Side-chain edits in a nanobody directed at a SWIM zinc finger family protein

The target is a SWIM zinc finger family protein from Eubacteriales.

Target sequence: MGLIEMASGNSVWRGMDYYENKKVVSWEQTGTDTYDGIVSGSGGNRYTVHIDKAHPRKSTCNCPFAEGRRVICKHMIALYFTAESKVAKDF

Starting nanobody, numbered sequentially along the chain: DVQLVESGGGSVQAGGSLRLSCAASGKTYSIKAFGWFRQAPGKEREGVAAGPRKYRKPYYADSVKGRFTVSLDNAENTVYLQMNSLKPEDTALYYCAAMVRRRFTANIVKSFDYWGQGTQVTVSS

Computed backbone of the complex, before any changes:
């Protein structure tokens, strides 16, 4: 149903690593259930990320894993944890 | 101080099942996550399955997805690994581990602070 439930366990664990190491460079809330952000990846790459908590399959990221797909990547999870830190702390 | 005791290992034919248990004692309230790891002779210790204490979205190694299931009994401070459709490649010493200092790292082994002594799983063809 939600972002975490739709993601693989590996993506969630890696997303938590990204959150704890402050890889989310910037973010903003764009709607009731939506956030946009920039997430720093390996090698200096930066990815543009959109998440939708109410409709997780509408989430997007231009990383190689998620681009053009309806999957939840670690960058989306990192953004989610950063924007909703209570979820990250309770995780 | 956390102590972890594994049990349930043994020998089984390929295709069989085993259920490992890990009982935690000591300062169990400080545990943030549990994990199962394994080490075959001549190989590095690898993560098999791990989950946060609140049993949300566990990690699984690709080699065990769909065959192994981790679960936690918070009331008993006991974590389980149900291993189905076992293969000879699953033969290893299996360790239970606990995370007390909250740190999620790319090398999942380094995320865990306390370790059991291990229980042997042997899968014959």

Every structure and binding outcome described here comes from prediction, and none has been measured.

(1) The first mutant carries tyrosine in place of Arg56 in CDR2 and glutamine in place of Phe104 in CDR3, and it ranks far lower than the starting design. Arg56 has no stable partner, whereas Phe104 lies against the target's Trp13 and Met16. The mutant cannot be placed reliably on the target. Exchanging an aromatic ring for a polar amide is the likelier cause, although the edits are not separated.

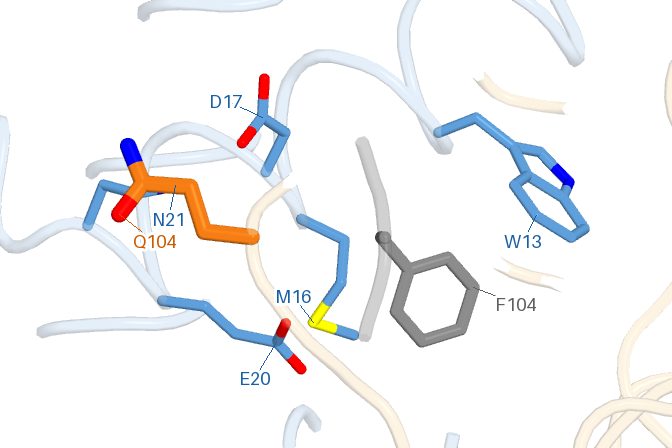
Glutamine (new, orange) in place of Phe104 (old, gray), overlaid on the earlier pose, with target Trp13, Met16, Asp17, Glu20 and Asn21 in blue. Here and below, any dashes link polar atoms that lie close in one sampled model; the text follows the consensus of the predictions, so the two can differ.

(2) With valine in place of both Arg56 and Ile108, predicted affinity is essentially unchanged. Position 56 stays free, and the shorter valine in CDR3 still reaches target Trp13. The binder's Thr105 and Ser111 gain contacts with that tryptophan while Tyr59 loses one, so the adjustments may offset each other. Neither edit is kept.

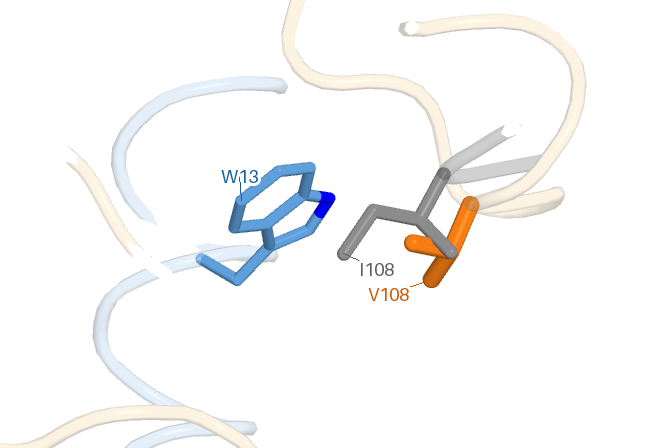
Valine in place of Ile108, beside target Trp13.

(3) Tryptophan in place of Ala106, in CDR3, ranks about level with the starting design and is not adopted. The alanine only grazes target Arg14 and Asp17, while the indole rests against Arg14. Aromatic rings often pair well with arginine, but this contact brings no evident benefit.

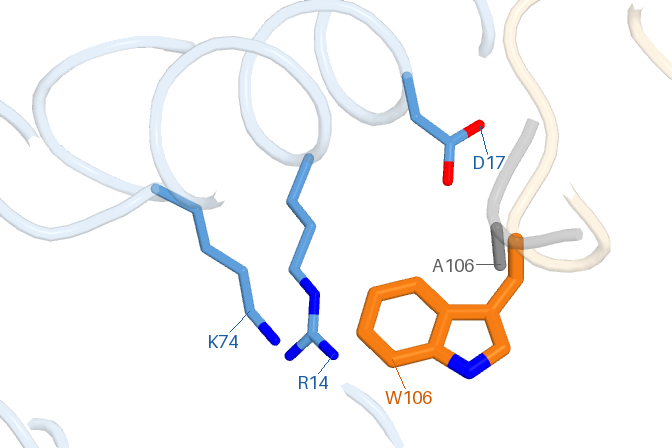
Tryptophan in place of Ala106, with target Arg14, Asp17 and Lys74.

(4) Phenylalanine in place of Pro52, in CDR2, gives higher predicted affinity, and this mutant becomes the best design so far. Proline meets only Phe91 of the target, whereas phenylalanine also reaches Val12, Trp13 and Met16, probably filling a hydrophobic patch more completely. Backbone hydrogen bonds also appear from binder Tyr60 to target Asn10 and from binder Phe104 to target Asn21.

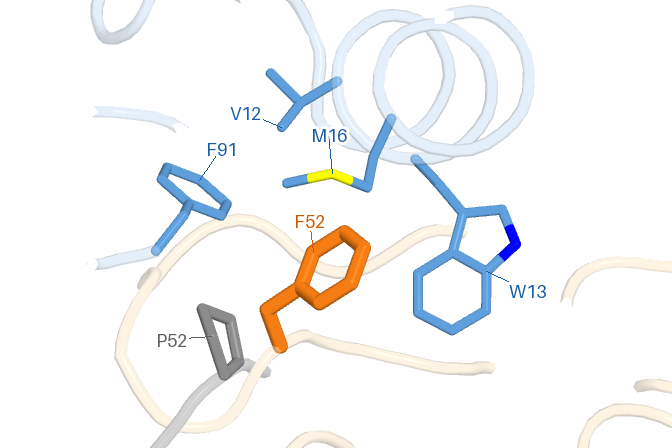
Phenylalanine in place of Pro52, among target Val12, Trp13, Met16 and Phe91.

(5) A mutant with isoleucine in place of Pro58, in CDR2, ranks lower than the best design so far and is dropped. Both residues merely brush target Gly9 and Asn10, and binder Lys57 even gains contact with target Val12. The contacts do not explain the decline; proline's rigidity may help to shape the loop.

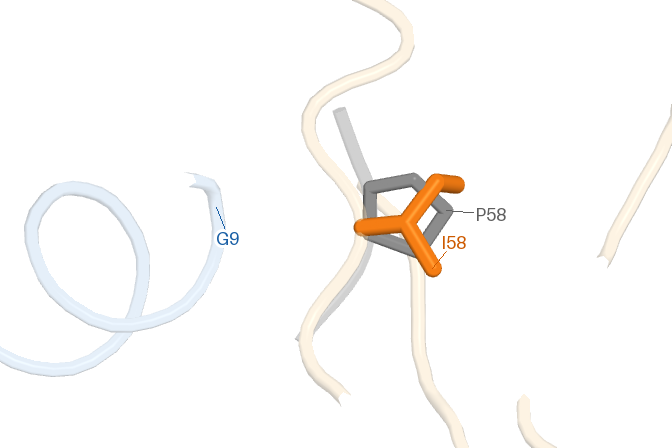
Isoleucine in place of Pro58, near target Gly9.

(6) Predicted affinity is higher with glutamate in place of Gly51, and this CDR2 edit is carried forward. Position 51 makes only marginal contact with target Trp13 before and after. Nearby, binder Lys57 gains packing against target Ile4 and Glu5 and a hydrogen bond to the Ile4 backbone, while binder Phe52 loses target Met16. The benefit therefore seems indirect, perhaps a change in how the loop sits.

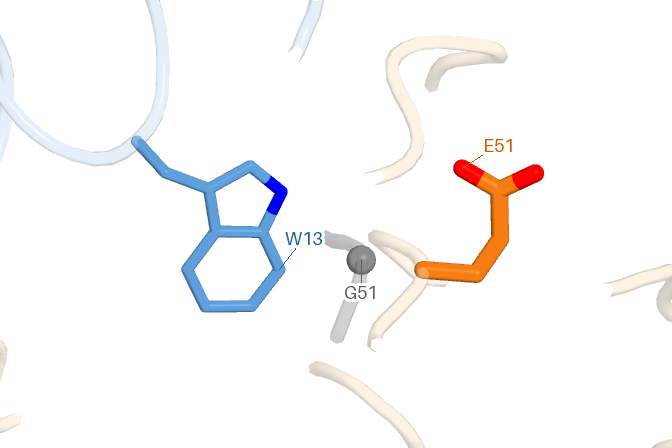
Glutamate in place of Gly51, near target Trp13.

(7) Serine in place of Lys57, together with glutamine in place of Pro58, ranks far lower, and both are discarded. The long lysine hydrogen-bonds to the target backbone at Ile4, Glu5 and Ala7 and lies along Gly9 and Val12. Serine retains only the bond to Ile4, and glutamine stays peripheral, like the proline. Lost packing at 57 and lost rigidity at 58 could both contribute.

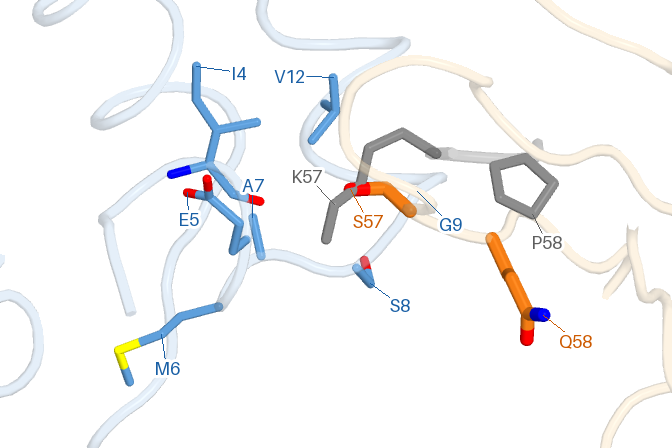
Serine in place of Lys57 and glutamine in place of Pro58, with target Ile4 through Gly9 and Val12.

(8) With proline in place of Tyr55, in CDR2, predicted affinity is far lower, so the tyrosine stays. Proline keeps the contact with target Phe91 but lacks tyrosine's hydrogen bond to target Asp90. Binder Lys54 also loses its bond to the Asp90 backbone, and binder Phe52 loses target Val12. This spread suggests that proline's restricted backbone distorts the loop.

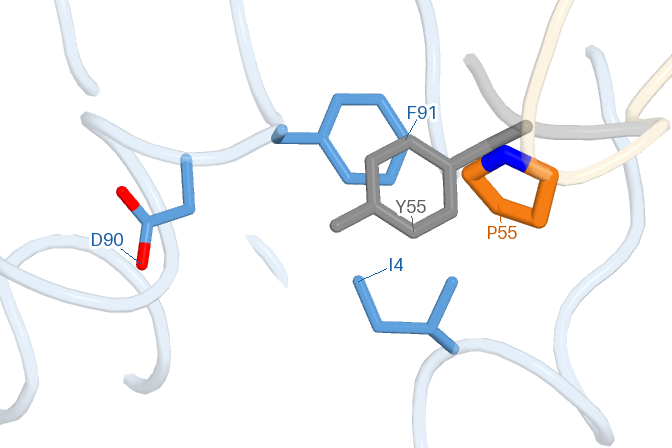
Proline in place of Tyr55, with target Ile4, Asp90 and Phe91.

(9) The mutant combining isoleucine in place of Ala50 with arginine in place of Phe104 ranks far lower and is set aside. Both original residues touch target Trp13, and Phe104 also spans the target's Met16, Asp17 and Glu20. No dependable binding pose emerges. Isoleucine may crowd the tryptophan, or arginine may cover it poorly, and the two effects cannot be told apart.

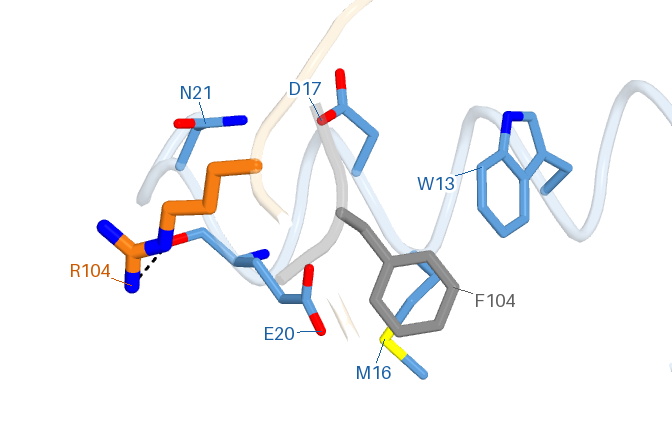
Arginine in place of Phe104, with target Trp13, Met16, Asp17, Glu20 and Asn21.

(10) Lysine in place of Tyr55 gives far lower predicted affinity and is rejected. Although a positive charge might seem suited to target Asp90, the lysine holds neither that residue nor Phe91, both partners of the tyrosine. Binder Arg56 now meets Phe91, while binder Ala33 and Ala50 lose target Trp13. The loop appears to shift at the expense of packing around the tryptophan.

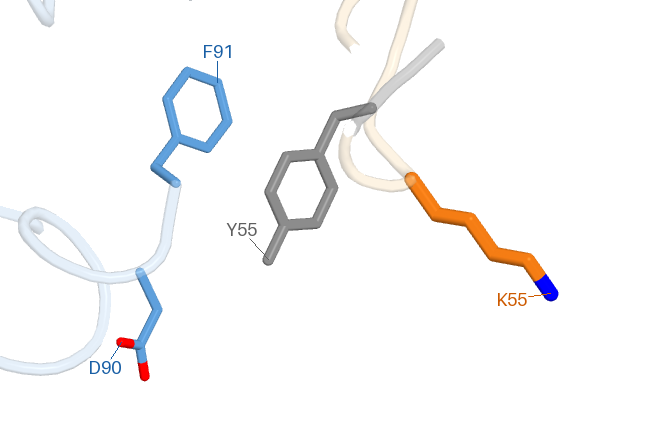
Lysine in place of Tyr55, with target Asp90 and Phe91.

(11) Isoleucine in place of Arg102, in CDR3, ranks far lower than the best design so far, which is retained. Arginine forms a salt bridge with target Glu20 and a hydrogen bond to the backbone of target Ala88. Isoleucine can make neither and settles against target Met16, while binder Phe104 loses its hold on Glu20 and Asn21. A hydrophobic contact apparently cannot replace these polar links.

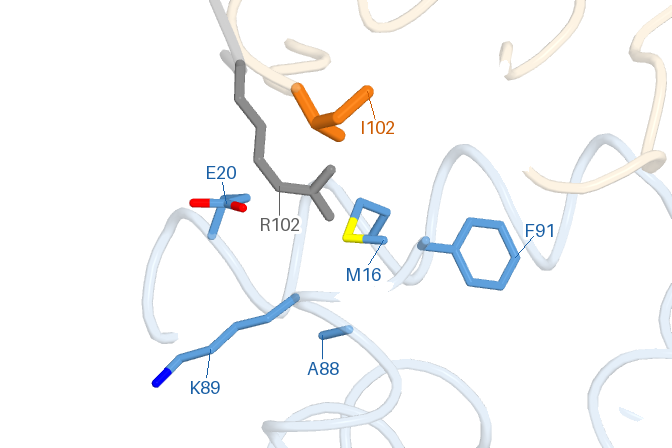
Isoleucine in place of Arg102, with target Met16, Glu20, Ala88, Lys89 and Phe91.

(12) Restoring proline in place of Phe52 lowers predicted affinity. The smaller ring still touches target Trp13 and Phe91 but no longer reaches Val12, and new contacts made by binder Lys54 and Phe104 do not make up the difference. Phenylalanine is kept, its advantage holding with Glu51 beside it.

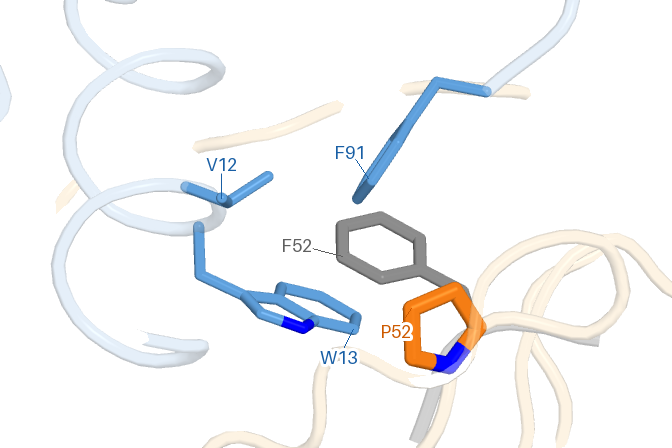
Proline in place of Phe52, with target Val12, Trp13 and Phe91.

(13) Methionine in place of Tyr55 and tryptophan in place of Ala106 together leave the ranking about the same, and neither is carried forward. Methionine preserves packing against target Phe91 without the hydrogen bond to Asp90. Tryptophan only skims target Asp17, to which the Ala106 backbone had bonded. Unless the edits compensate for each other, both hydrogen bonds appear dispensable.

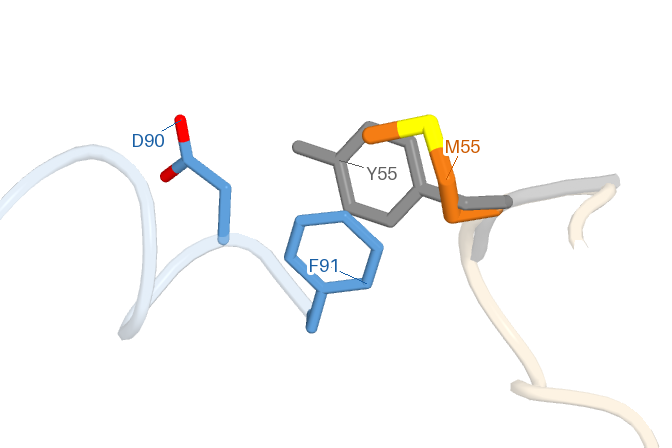
Methionine in place of Tyr55, with target Asp90 and Phe91.

(14) Predicted affinity is lower with alanine in place of Phe104, and the edit is dropped. The phenyl ring covers Trp13, Met16, Asp17 and Glu20 along a target helix, whereas alanine touches only Asn21. Neighbouring binder residues pick up some contacts, but this single edit suggests that the ring's broad coverage matters in its own right.

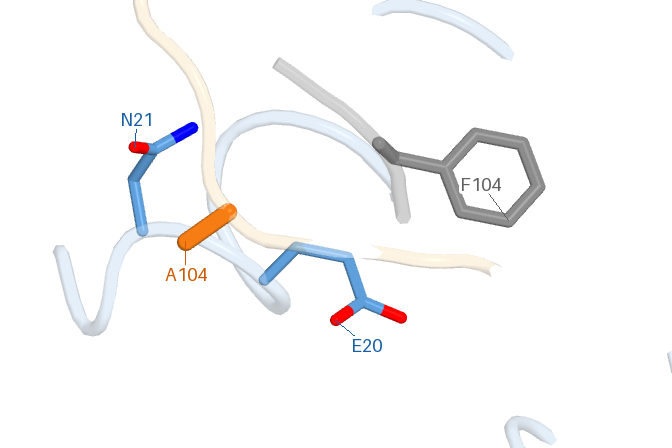
Alanine in place of Phe104, with the earlier binder overlaid on the new pose, near target Glu20 and Asn21.

(15) The mutant with leucine in place of Phe52 ranks lower, so phenylalanine remains. Like proline, leucine keeps target Trp13 and Phe91 but misses Val12, and binder Ile108 also loses Trp13. Hydrophobic character alone seems insufficient here, and the reach or flat face of an aromatic ring probably fits the patch better.

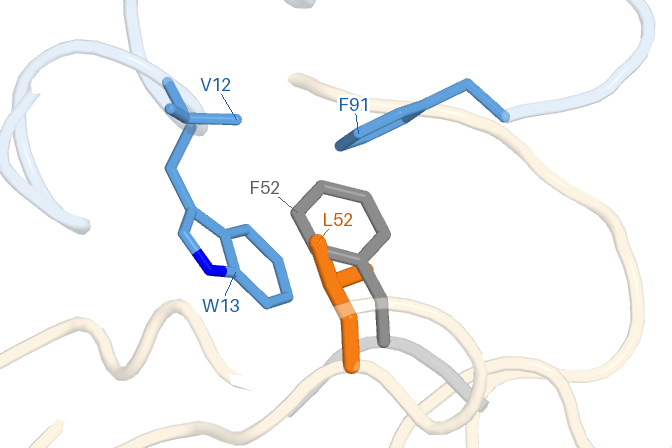
Leucine in place of Phe52, with target Val12, Trp13 and Phe91.

(16) Asparagine in place of Tyr55 ranks higher, making this mutant the best design so far. The compact amide gives up the hydrogen bond to target Asp90 for one to the backbone of Phe91, while still packing against that residue. Taken with the other edits at 55, this suggests a preference for touching Phe91 without proline's backbone constraint, with the new bond a possible further gain.

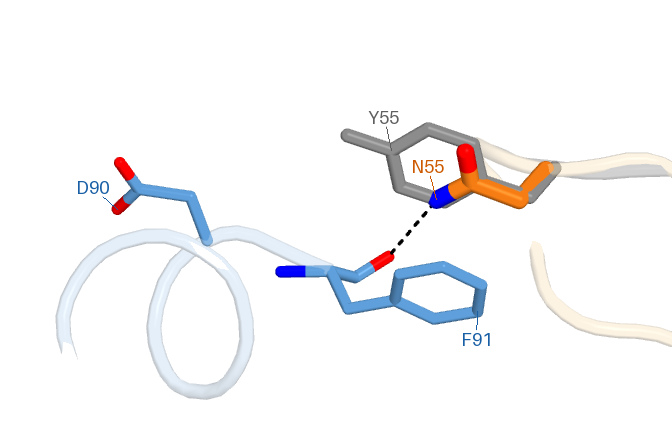
Asparagine in place of Tyr55, with target Asp90 and Phe91.

(17) With isoleucine in place of Lys57 and serine in place of Thr105, predicted affinity is higher, and both edits are kept. Isoleucine forgoes lysine's hydrogen bonds to target Ile4, Glu5 and Ala7, retains Gly9, Val12 and the backbone bond to Trp13, and adds packing against Phe91. Position 105 in CDR3 remains marginal. Binder Phe52 trades target Val12 for Met16, and binder Asn55 loses its hydrogen bond to Phe91, so neither contact seems essential. Better hydrophobic packing at 57 is a plausible explanation, but neither edit is tested alone.

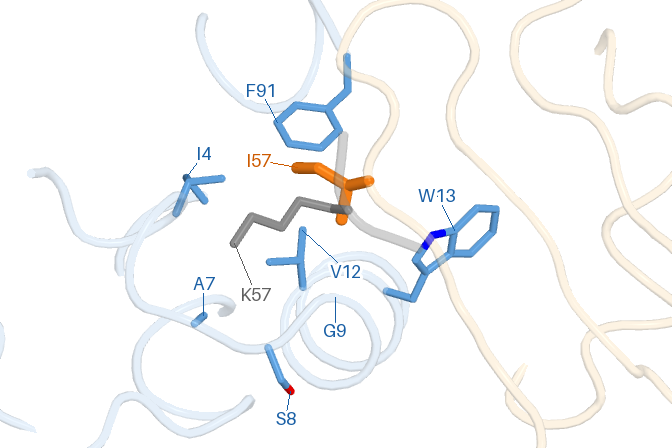
Isoleucine in place of Lys57, with target residues including Ile4, Gly9, Val12, Trp13 and Phe91.

(18) Isoleucine in place of Pro58, now next to Ile57, ranks far lower and is not retained. Either residue makes only glancing contact with target Gly9, Asn10 and Trp13, so the contacts again offer no explanation. A penalty in two different backgrounds supports a role for proline in loop geometry.

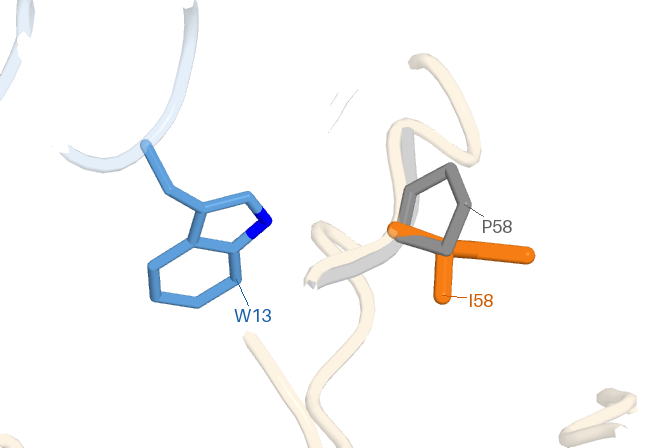
Isoleucine in place of Pro58, near target Trp13.

The best design overall is mutant 17, which ranks far higher than the starting nanobody and has a confidently predicted interface. It carries glutamate in place of Gly51, phenylalanine in place of Pro52, asparagine in place of Tyr55, isoleucine in place of Lys57 and serine in place of Thr105.

Final sequence: DVQLVESGGGSVQAGGSLRLSCAASGKTYSIKAFGWFRQAPGKEREGVAAEFRKNRIPYYADSVKGRFTVSLDNAENTVYLQMNSLKPEDTALYYCAAMVRRRFSANIVKSFDYWGQGTQVTVSS

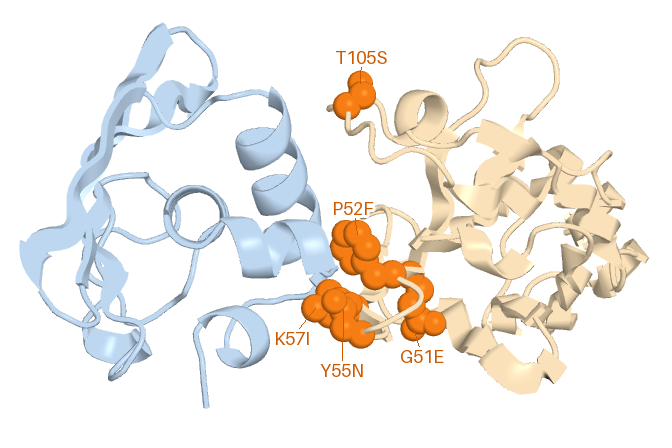
The final complex, with the target in pale blue, the binder in pale orange and the side chains that differ from the start as orange spheres.

The predictions favor a binder that surrounds the target's Trp13 and covers the adjoining hydrophobic surface of Val12, Met16 and Phe91. All three binder loops take part: Ala33, Ala50, Phe52, Tyr59, Met99, Phe104 and Ile108 all lie against the tryptophan. Phenylalanine is the preferred residue among those tried at both 52 and 104. Binder position 57 appears to need enough nonpolar bulk to reach target Gly9 and Val12, and position 55 does best with asparagine against target Phe91. The clearest polar preference is for binder Arg102, paired with target Glu20. The final model also has a salt bridge from binder Lys54 to target Asp90, although no edit tests it. Glu51 and Pro58 in the binder are favored despite scant contact, possibly because they set the shape of CDR2.

The predictions disfavor smaller nonaromatic residues at binder positions 52 and 104, isoleucine at 102, proline or lysine at 55, and replacement of Pro58. Glutamine or arginine at 104, isoleucine at 50 and serine at 57 are also suspect, though each appears only in a paired edit. Extra bulk at the peripheral position 106 brings no predicted gain.